User: The target is a Mycolicibacterium anti-sigma factor antagonist: MVVLTATGVIDSTTAPALYGAAAVAVKKDPEGFVFDFTTVELLTSAGIQVLITTMRMLGPDVGFAVAADGPATSRQLETTGVTEHIGLHPTLERALDAVTGRSAQS

The starting binder is an antibody Fv: VH: EVQLVESGGGLVQPGGSLRLSCAASGFTLSFYFLHWVRQAPGKGLEWVAATNDLTDLETYADSVKGRFTISADTSKNTAYLQMNSLRAEDTAVYYCARTKNFFSDTFAYWGQGTLVTVSS VL: DIQMTQSPSSLSASVGDRVTITCRASQSVVFMLAWYQQKPGKAPKLLIYSTDSLASGVPSRFSGSRSGTDFTLTISSLQPEDFATYYCQQDLRGFTFGQGTKVEIK

Co-folded model of the target and the binder:
């Protein structure tokens, strides 16, 4: 299980570092992967591209989710339609539950 | 300036093997996804494989899984496509392509292509 | 897999005409849709990425748009150099090209 926590602004100047961290984590062949964006202040299209590229690198058999609950993060994901493909949860605990399958069993 | 130069195409019999090369210049290959895309004569584009040295990621189209192997030699800034068990339907021009940036998958840079003909 | 269906397969038009080409995804690809131009004997050239963003050096007569799973490439005033085959491509899950649309000058 990988949890990758980000803070502040995710834009074209900061997205490269987020991608680099994601790439290192994907190389570890995780059973599940969660981005914790609960303390992210602003998520732009560059950050959304990192999410999509990470999902693609992990493949369909690895659980993948995002934790976010704010107007400049979760709403950006909802309005773009990305939530049709990437699980969005308001807390890290709920995102972890979804990726590990615990909520699906209860 | 970004350049990609494919080589290694030619005529090969069914069941044979060929190794394609993509020599990159103007950028460091290891940071980018590098792709192979092919086009059969008179047909459309088909994605074949991708590699990213930073993540050790290799992905393949279902049509080539188990037969083709993509790789890179970062010391030579060159990517390779090893094609084994070749079939007539593999006949195509093979392009290598680089993405727009290192976390994107739009093909902003293309080589000139190299022709592979699989025929008896 | 996400299938991309282009229409029409070919068209003939005069210089100055407004040309539209449509690409339909079999499921949502969000904004992850690119357009390429290919001239005979040449490699493809990226025209538009992320639905409506022009690639560097591409004339402003090219534009892209989306309505749900339908994507449109528009050439507002066809020029002689626009005689080519055009391909759409999704890059949300895998890399699937449309079958192409050949634009011929009358």
């Amino acid at each position: 299980m990988v949890v990758l926590t980000a803070t502040g602004v995710i834009d074209s100047t900061t997205a490269p570092a987020l991608y680099g961290a994601a790439a290192v984590a994907v190389k570890k062949d995780p059973e599940g992967f969660v981005f914790d964006f609960t303390t992210v202040e602003l998520l732009t299209s560059a950050g959304i591209q990192v999410l999509i590229t990470t999902m693609r690198m992990l493949g369909p058999d690895v659980g993948f989710a995002v934790a976010a609950d704010g107007p400049a993060t979760s709403r950006q994901l909802e309005t773009t339609g990305v939530t049709e493909h990437i699980g969005l949860h308001p807390t890290l605990e709920r995102a972890l539950d979804a990726v590990t399958g615990r909520s699906a069993q209860s | 300036e970004v350049q990609l130069v494919e080589s290694g195409g030619g005529l090969v019999q069914p069941g044979g093997s060929l190794r394609l090369s993509c020599a990159a210049s103007g950028f460091t290959l290891s940071f980018y996804f590098l792709h192979w895309v092919r086009q059969a004569p008179g047909k459309g584009l088909e994605w074949v494989a991708a590699t990213n040295d930073l993540t050790d990621l290799e992905t393949y189209a279902d049509s080539v899984k188990g037969r083709f192997t993509i790789s890179a030699d970062t010391s030579k800034n060159t990517a390779y496509l090893q094609m084994n068990s070749l079939r007539a339907e593999d006949t195509a021009v093979y392009y290598c392509a680089r993405t727009k940036n290192f976390f994107s998958d739009t093909f902003a840079y293309w080589g000139q292509g190299t022709l592979v003909t699989v025929s008896s | 897999d996400i299938q991309m269906t282009q229409s029409p397969s070919s068209l003939s038009a005069s210089v100055g005409d407004r040309v539209t080409i449509t690409c339909r995804a079999s499921q949502s690809v969000v904004f992850m849709l690119a357009w390429y131009q290919q001239k005979p004997g040449k490699a493809p050239k990226l025209l538009i990425y992320s639905t409506d963003s022009l690639a560097s050096g591409v004339p402003s007569r090219f534009s892209g748009s989306r309505s749900g799973t339908d994507f449109t490439l528009t050439i507002s005033s066809l020029q002689p150099e626009d005689f080519a085959t055009y391909y759409c491509q999704q890059d949300l899950r895998g890399f699937t090209f449309g079958q192409g649309t050949k634009v011929e000058i009358k």

How does it sit?

Advisor: It lies across a largely helical surface. Its heavy-chain loops cover target residues around Y19, A23 and T53, its light-chain loops reach I48, I52 and T80 through H85, and both chains meet R56. Every structure and binding effect here is a computed prediction, not a measurement.

Numbering is sequential along each chain. Binder residues carry a heavy-chain or light-chain label; the others are the target's. The reference is the best design so far.

User: Heavy-chain T55 touches A23 and M57. Heavy-chain F103 contacts A15, Y19, Q49 and V50, with a backbone hydrogen bond to T53. Is heavy-chain T55V/F103I likely to strengthen binding?

Advisor: No, it probably weakens it. The variant has no reliable pose. Isoleucine may fill the ring's space poorly, but the substitutions' effects cannot be separated.

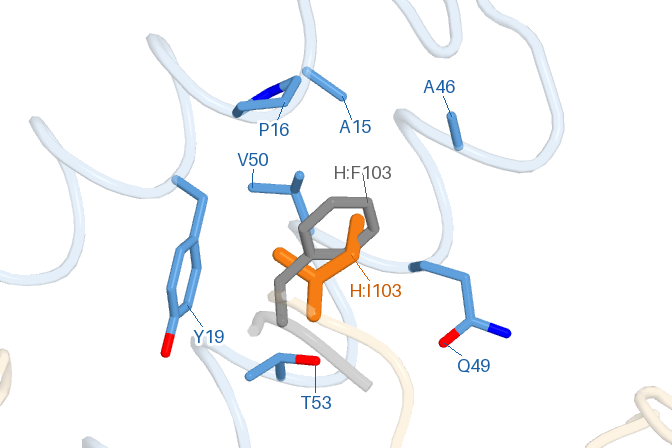
Heavy-chain F103I near Y19, Q49 and V50, with the old side chain gray, the new one orange and target residues blue. Each close-up shows one of several predicted models, with close polar atoms joined by dashes; a bond that most other predictions lack is treated as absent in the text.

User: Light-chain F31 rests against I48 and T80, while light-chain R93 touches M55 and hydrogen-bonds to H85's backbone. With light-chain F31W/R93K, would you expect a stronger or weaker binder?

Advisor: Weaker, by prediction, with an uncertain placement. Tryptophan might crowd the site, or lysine might not reproduce arginine's hydrogen bonding.

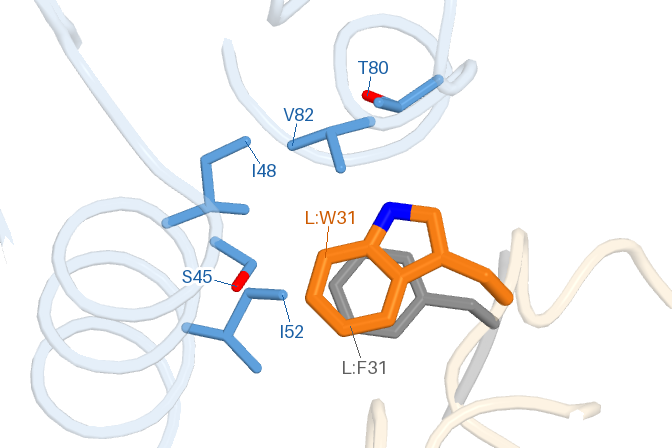
Light-chain F31W beside I48, I52 and T80.

User: Light-chain V30 contacts T80, G81 and V82, and light-chain M32 meets I52. Does light-chain V30G/M32F push predicted affinity up or down?

Advisor: Down, sharply. No dependable pose emerges. Glycine may loosen the loop, while a rigid ring may fit less easily than flexible methionine.

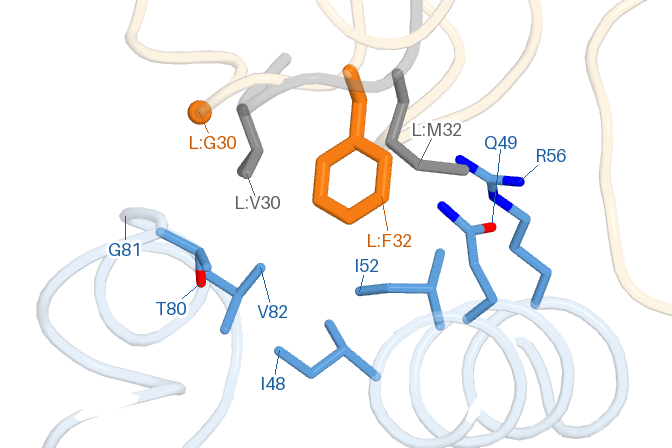
Light-chain V30G/M32F with I52, T80, G81 and V82.

User: Heavy-chain F102 lies against P16 and Y19. Compare heavy-chain F102G plus light-chain M32H, at the I52 contact, with the reference: which is predicted to bind more tightly?

Advisor: The reference, by a wide computed margin. The variant's position is unresolved. Removing an aromatic contact and putting a polar ring beside I52 could both cost hydrophobic packing.

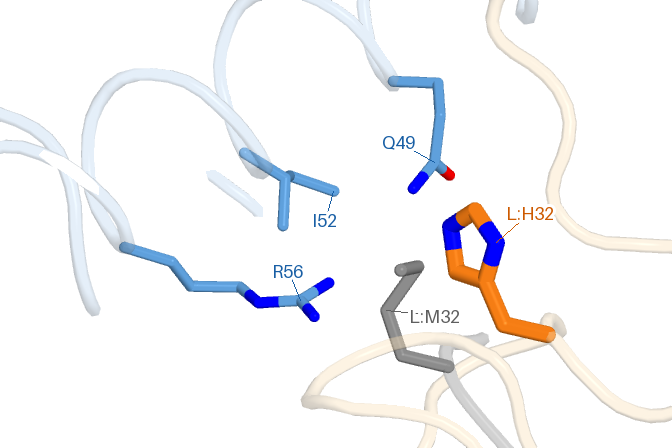
Light-chain M32H near Q49, I52 and R56.

User: Heavy-chain D105 forms a salt bridge with R56, which light-chain F95 also touches, and heavy-chain F103 sits by Y19 and V50. Is heavy-chain F103R/D105Y with light-chain F95Y likely to strengthen binding?

Advisor: No, it probably weakens it greatly. Without a trustworthy pose, I can only infer that adding charge to a mostly nonpolar site, or removing R56's acidic partner, is costly.

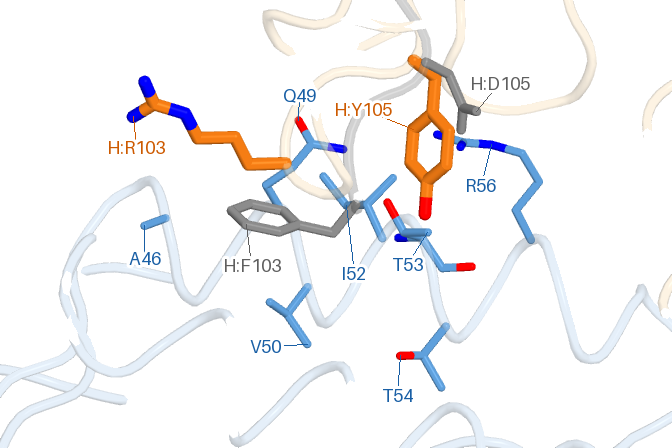
Heavy-chain F103R/D105Y near Q49, T53 and R56, overlaid on the reference pose.

User: Heavy-chain L54 touches A23, light-chain S28 hydrogen-bonds to E84 and H85, and light-chain L92 contacts I52 and H85. Would heavy-chain L54V with light-chain S28K/L92S give a stronger or weaker binder in the model?

Advisor: Much weaker, as modelled, and its orientation is unclear. Shrinking the leucines may sacrifice nonpolar contact, and lysine may not fit where serine does.

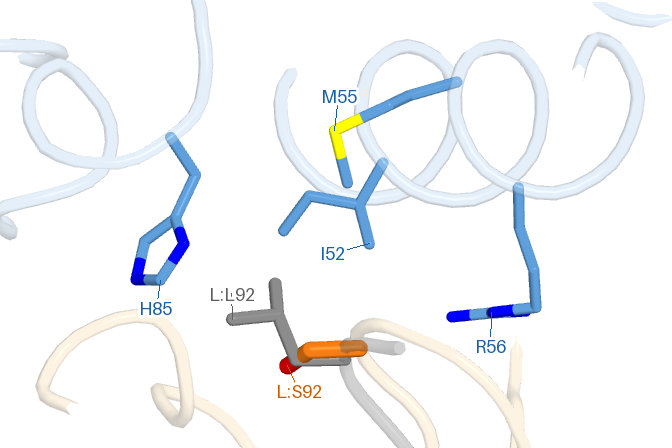
Light-chain L92S near I52 and H85, overlaid on the reference pose.

User: Heavy-chain D56 makes a salt bridge with K27, and light-chain D91's backbone hydrogen-bonds to R56. Which way does heavy-chain D56S with light-chain D91Q move predicted affinity?

Advisor: Down, in the prediction. There is no convincing pose, so contacts don't explain it. Both substitutions remove negative charge, but that need not be the cause.

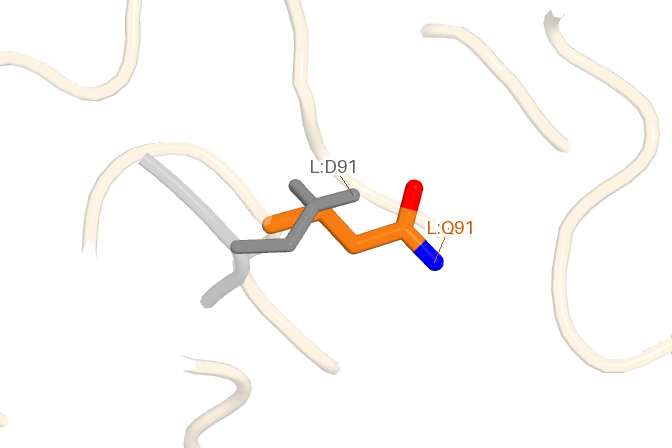
Light-chain D91Q, with no target residue close enough to draw.

User: Light-chain F31 meets I48 and T80, light-chain D91 meets R56, and light-chain R93 meets M55 and H85. Which should bind more tightly, light-chain F31M/D91E/R93Y or the reference?

Advisor: The reference is predicted to, by far. The variant cannot be placed reliably. Losing the ring beside I48 or the arginine beside H85 may matter; both positions have now changed together twice.

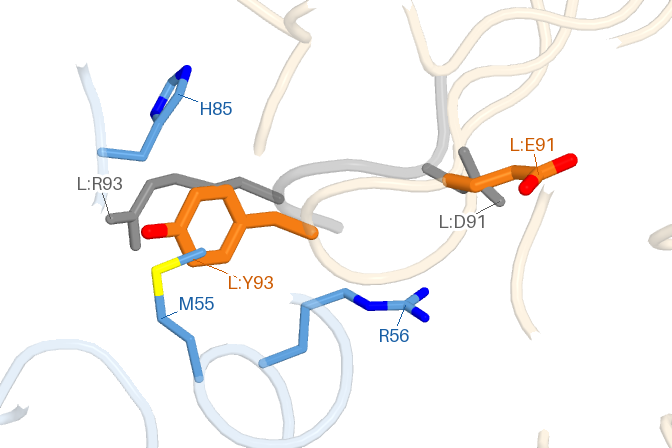
Light-chain D91E/R93Y with M55, R56 and H85.

User: Heavy-chain D56 pairs with K27, and light-chain F95 leans on R56. Is heavy-chain D56N with light-chain F95L likely to strengthen binding?

Advisor: No, probably neutral. The asparagine only grazes K27, the leucine makes no lasting target contact, and heavy-chain N52 gains a hydrogen bond to Y19. The old contacts seem dispensable, unless that bond compensates.

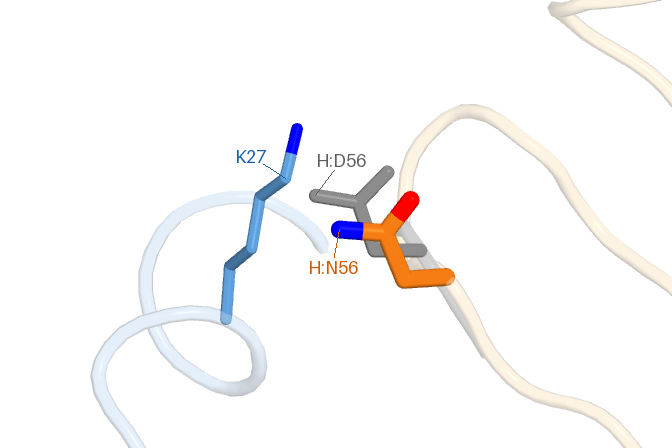
Heavy-chain D56N beside K27.

User: Heavy-chain L57 touches M57, heavy-chain S104 just brushes Q49, and light-chain R93 engages M55 and H85. Would you expect heavy-chain L57I/S104G with light-chain R93W to bind more strongly or weakly?

Advisor: Far more weakly, by prediction, with no credible pose. Every variant replacing light-chain R93 has fallen behind, suggesting its reach and hydrogen bonding matter, though it never changes alone.

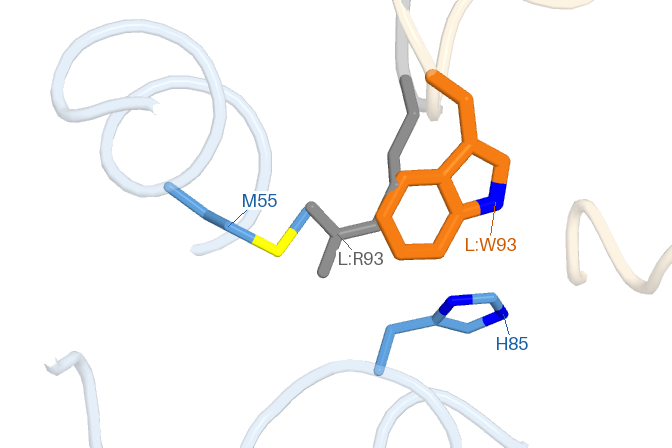
Light-chain R93W near M55 and H85, overlaid on the reference pose.

User: Heavy-chain F103 nestles by Y19 and V50, light-chain S28 bonds to E84 and H85, and light-chain F95 contacts R56. Does heavy-chain F103R with light-chain S28D/F95N push computed affinity up or down?

Advisor: Steeply down, as computed. The binding geometry is uncertain. Arginine again replaces a ring in mostly nonpolar surroundings, and aspartate may repel E84.

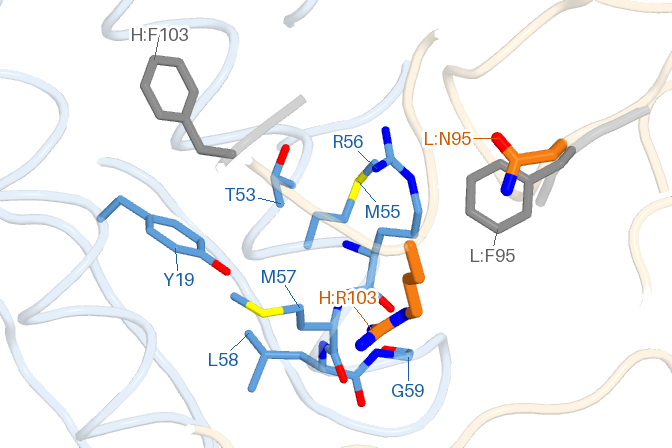
Heavy-chain F103R and light-chain F95N near Y19, T53 and R56, overlaid on the reference pose.

User: Heavy-chain F102 and F103 flank Y19, while light-chain S28 bonds to E84 and H85. Compare heavy-chain F102Y/F103W plus light-chain S28T with the reference: which is the tighter predicted binder?

Advisor: Neither; their predictions look equivalent. The tyrosine keeps Y19, adding a backbone hydrogen bond, but loses P16. The tryptophan retains the old contacts and reaches A46. The threonine trades the E84 hydrogen bond for packing and keeps its backbone bond to H85, against which light-chain R93 now also rests. Larger aromatics seem tolerated, without net benefit.

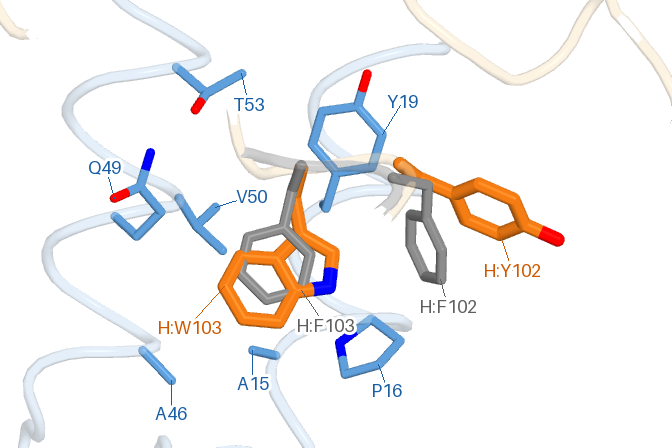
Heavy-chain F102Y/F103W among A15, Y19, A46 and V50.

User: Light-chain S28 hydrogen-bonds to E84 and H85, and light-chain F95 touches R56. Is light-chain S28N/F95W likely to strengthen binding?

Advisor: No, probably neutral again. Asparagine keeps those bonds and adds packing with E84, tryptophan still meets R56, and heavy-chain F102 loses P16. Similar chemistry apparently does much the same job.

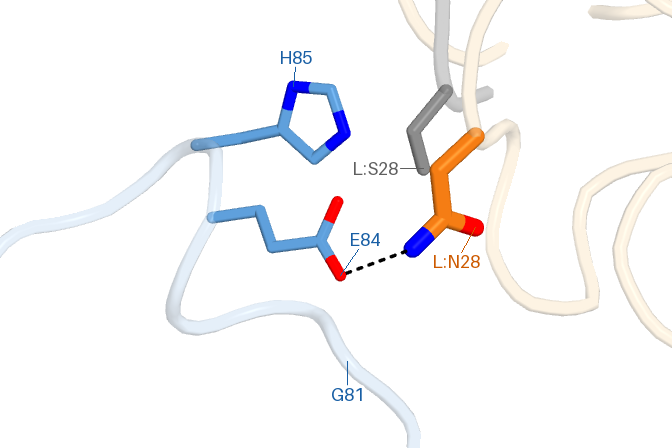
Light-chain S28N with G81, E84 and H85.

User: Heavy-chain T55 contacts A23 and M57, and light-chain L92 contacts I52 and H85. With heavy-chain T55V and light-chain L92I, would you predict a stronger or weaker binder?

Advisor: Stronger, in the model, so this becomes the reference. Both keep their partners, and light-chain R66, in the framework, gains a hydrogen bond to T80's backbone. Valine replaces a hydroxyl with a methyl, which may suit its nonpolar neighbours, though neither substitution earns sole credit. The first variant's setback now points toward heavy-chain F103I.

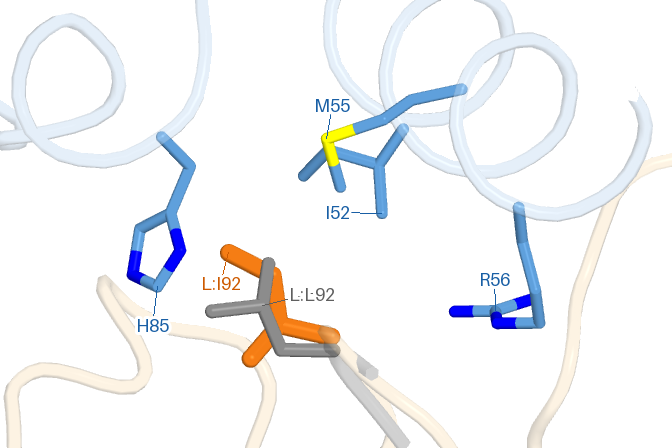
Light-chain L92I among I52, M55, R56 and H85.

User: Heavy-chain S104 skims Q49, light-chain V30 touches T80, G81 and V82, and light-chain D91's backbone bonds to R56. Does heavy-chain S104A with light-chain V30A/D91V move predicted affinity up or down?

Advisor: Up, by a large predicted margin, and these join the earlier pair in the reference. Heavy-chain A104 still only skims Q49, light-chain A30 keeps G81 and V82 but leaves T80, and light-chain V91 preserves the backbone bond. Heavy-chain D56 picks up a K27 salt bridge, a pairing also seen at the start. These modest shifts hardly explain the gain; compact nonpolar side chains may seat the loops better.

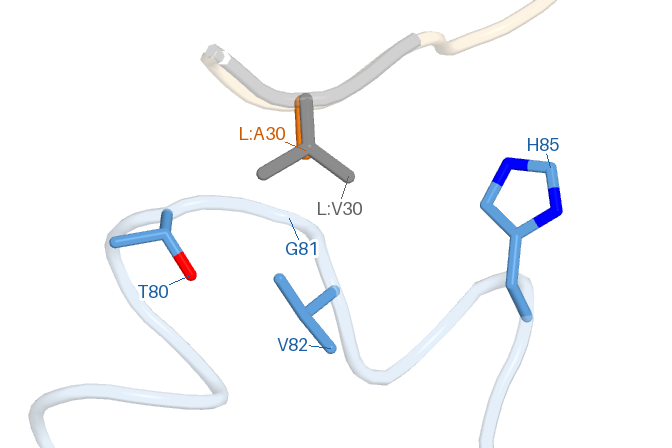
Light-chain V30A beside T80, G81 and V82.

User: Heavy-chain F103 now touches P16 alongside its original partners, and light-chain M32 contacts I52. Which should bind more tightly, heavy-chain F103I with light-chain M32L, or the reference?

Advisor: The reference, by a large computed margin. The isoleucine keeps only Q49, losing the other contacts and the T53 hydrogen bond. The leucine still meets I52, but light-chain R93 leaves M55. Hydrophobicity alone seems unable to replace the broad aromatic ring.

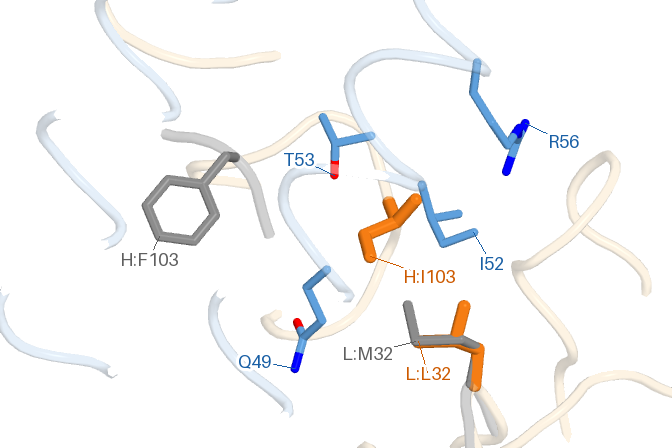
Heavy-chain F103I and light-chain M32L near Q49, I52 and T53, with the reference laid onto the variant's pose.

User: Heavy-chain F33 touches T53 and M57, light-chain A30 touches G81 and V82, and light-chain M32 touches I52. Is heavy-chain F33Y with light-chain A30V/M32F likely to strengthen binding?

Advisor: No, it probably weakens it greatly. The tyrosine keeps T53, but both it and heavy-chain L57 lose M57. The valine swaps G81 for T80, the phenylalanine adds I48 and Q49, and heavy-chain F102 gains P16. The extra bulk may shift the binder away from M57, outweighing the new contacts.

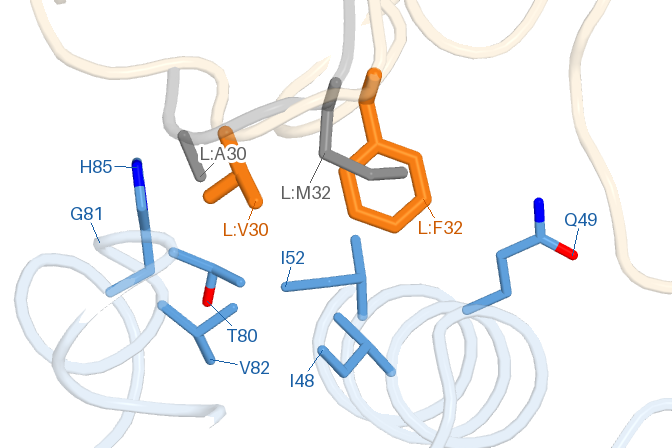
Light-chain A30V/M32F with I48, Q49, I52, T80 and V82.

User: Which design comes out best, and what does this target want?

Advisor: The best carries heavy-chain T55V/S104A and light-chain V30A/D91V/L92I. It is predicted to bind far better than the start, with moderate confidence in its interface.

Its sequence is: VH: EVQLVESGGGLVQPGGSLRLSCAASGFTLSFYFLHWVRQAPGKGLEWVAATNDLVDLETYADSVKGRFTISADTSKNTAYLQMNSLRAEDTAVYYCARTKNFFADTFAYWGQGTLVTVSS VL: DIQMTQSPSSLSASVGDRVTITCRASQSVAFMLAWYQQKPGKAPKLLIYSTDSLASGVPSRFSGSRSGTDFTLTISSLQPEDFATYYCQQVIRGFTFGQGTKVEIK

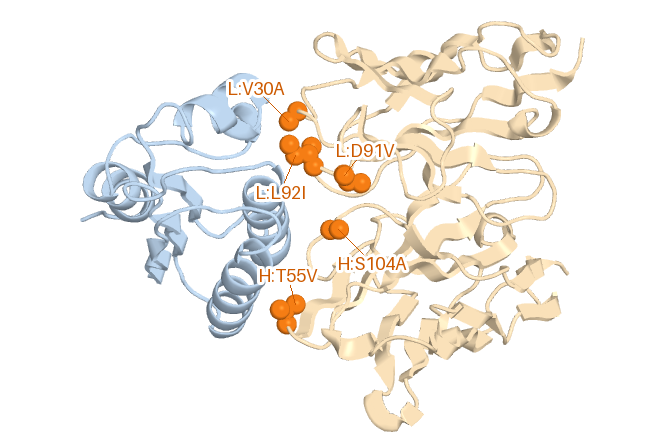
The final complex, with the target pale blue, the binder pale orange and changed side chains as orange spheres.

The predictions favor aromatics at heavy-chain 102 and especially 103, against the Y19 and V50 patch. They favor nonpolar cover for M57 from heavy-chain F33, V55 and L57, and for I48 and I52 from light-chain F31 and M32. Near H85, they favor light-chain I92 and R93, with a small, neutral polar residue at light-chain 28. Alanine at heavy-chain 104 and light-chain 30, with valine at light-chain 91, is favored as a set. R56 is held by heavy-chain D105 and light-chain V91's backbone, while light-chain F95 and the K27 salt bridge seem more negotiable.

They disfavor isoleucine or arginine at heavy-chain 103, glycine in the contact loops, charge at light-chain 28, and replacing light-chain M32 or R93. Because substitutions always come in groups, each single-position preference remains an inference.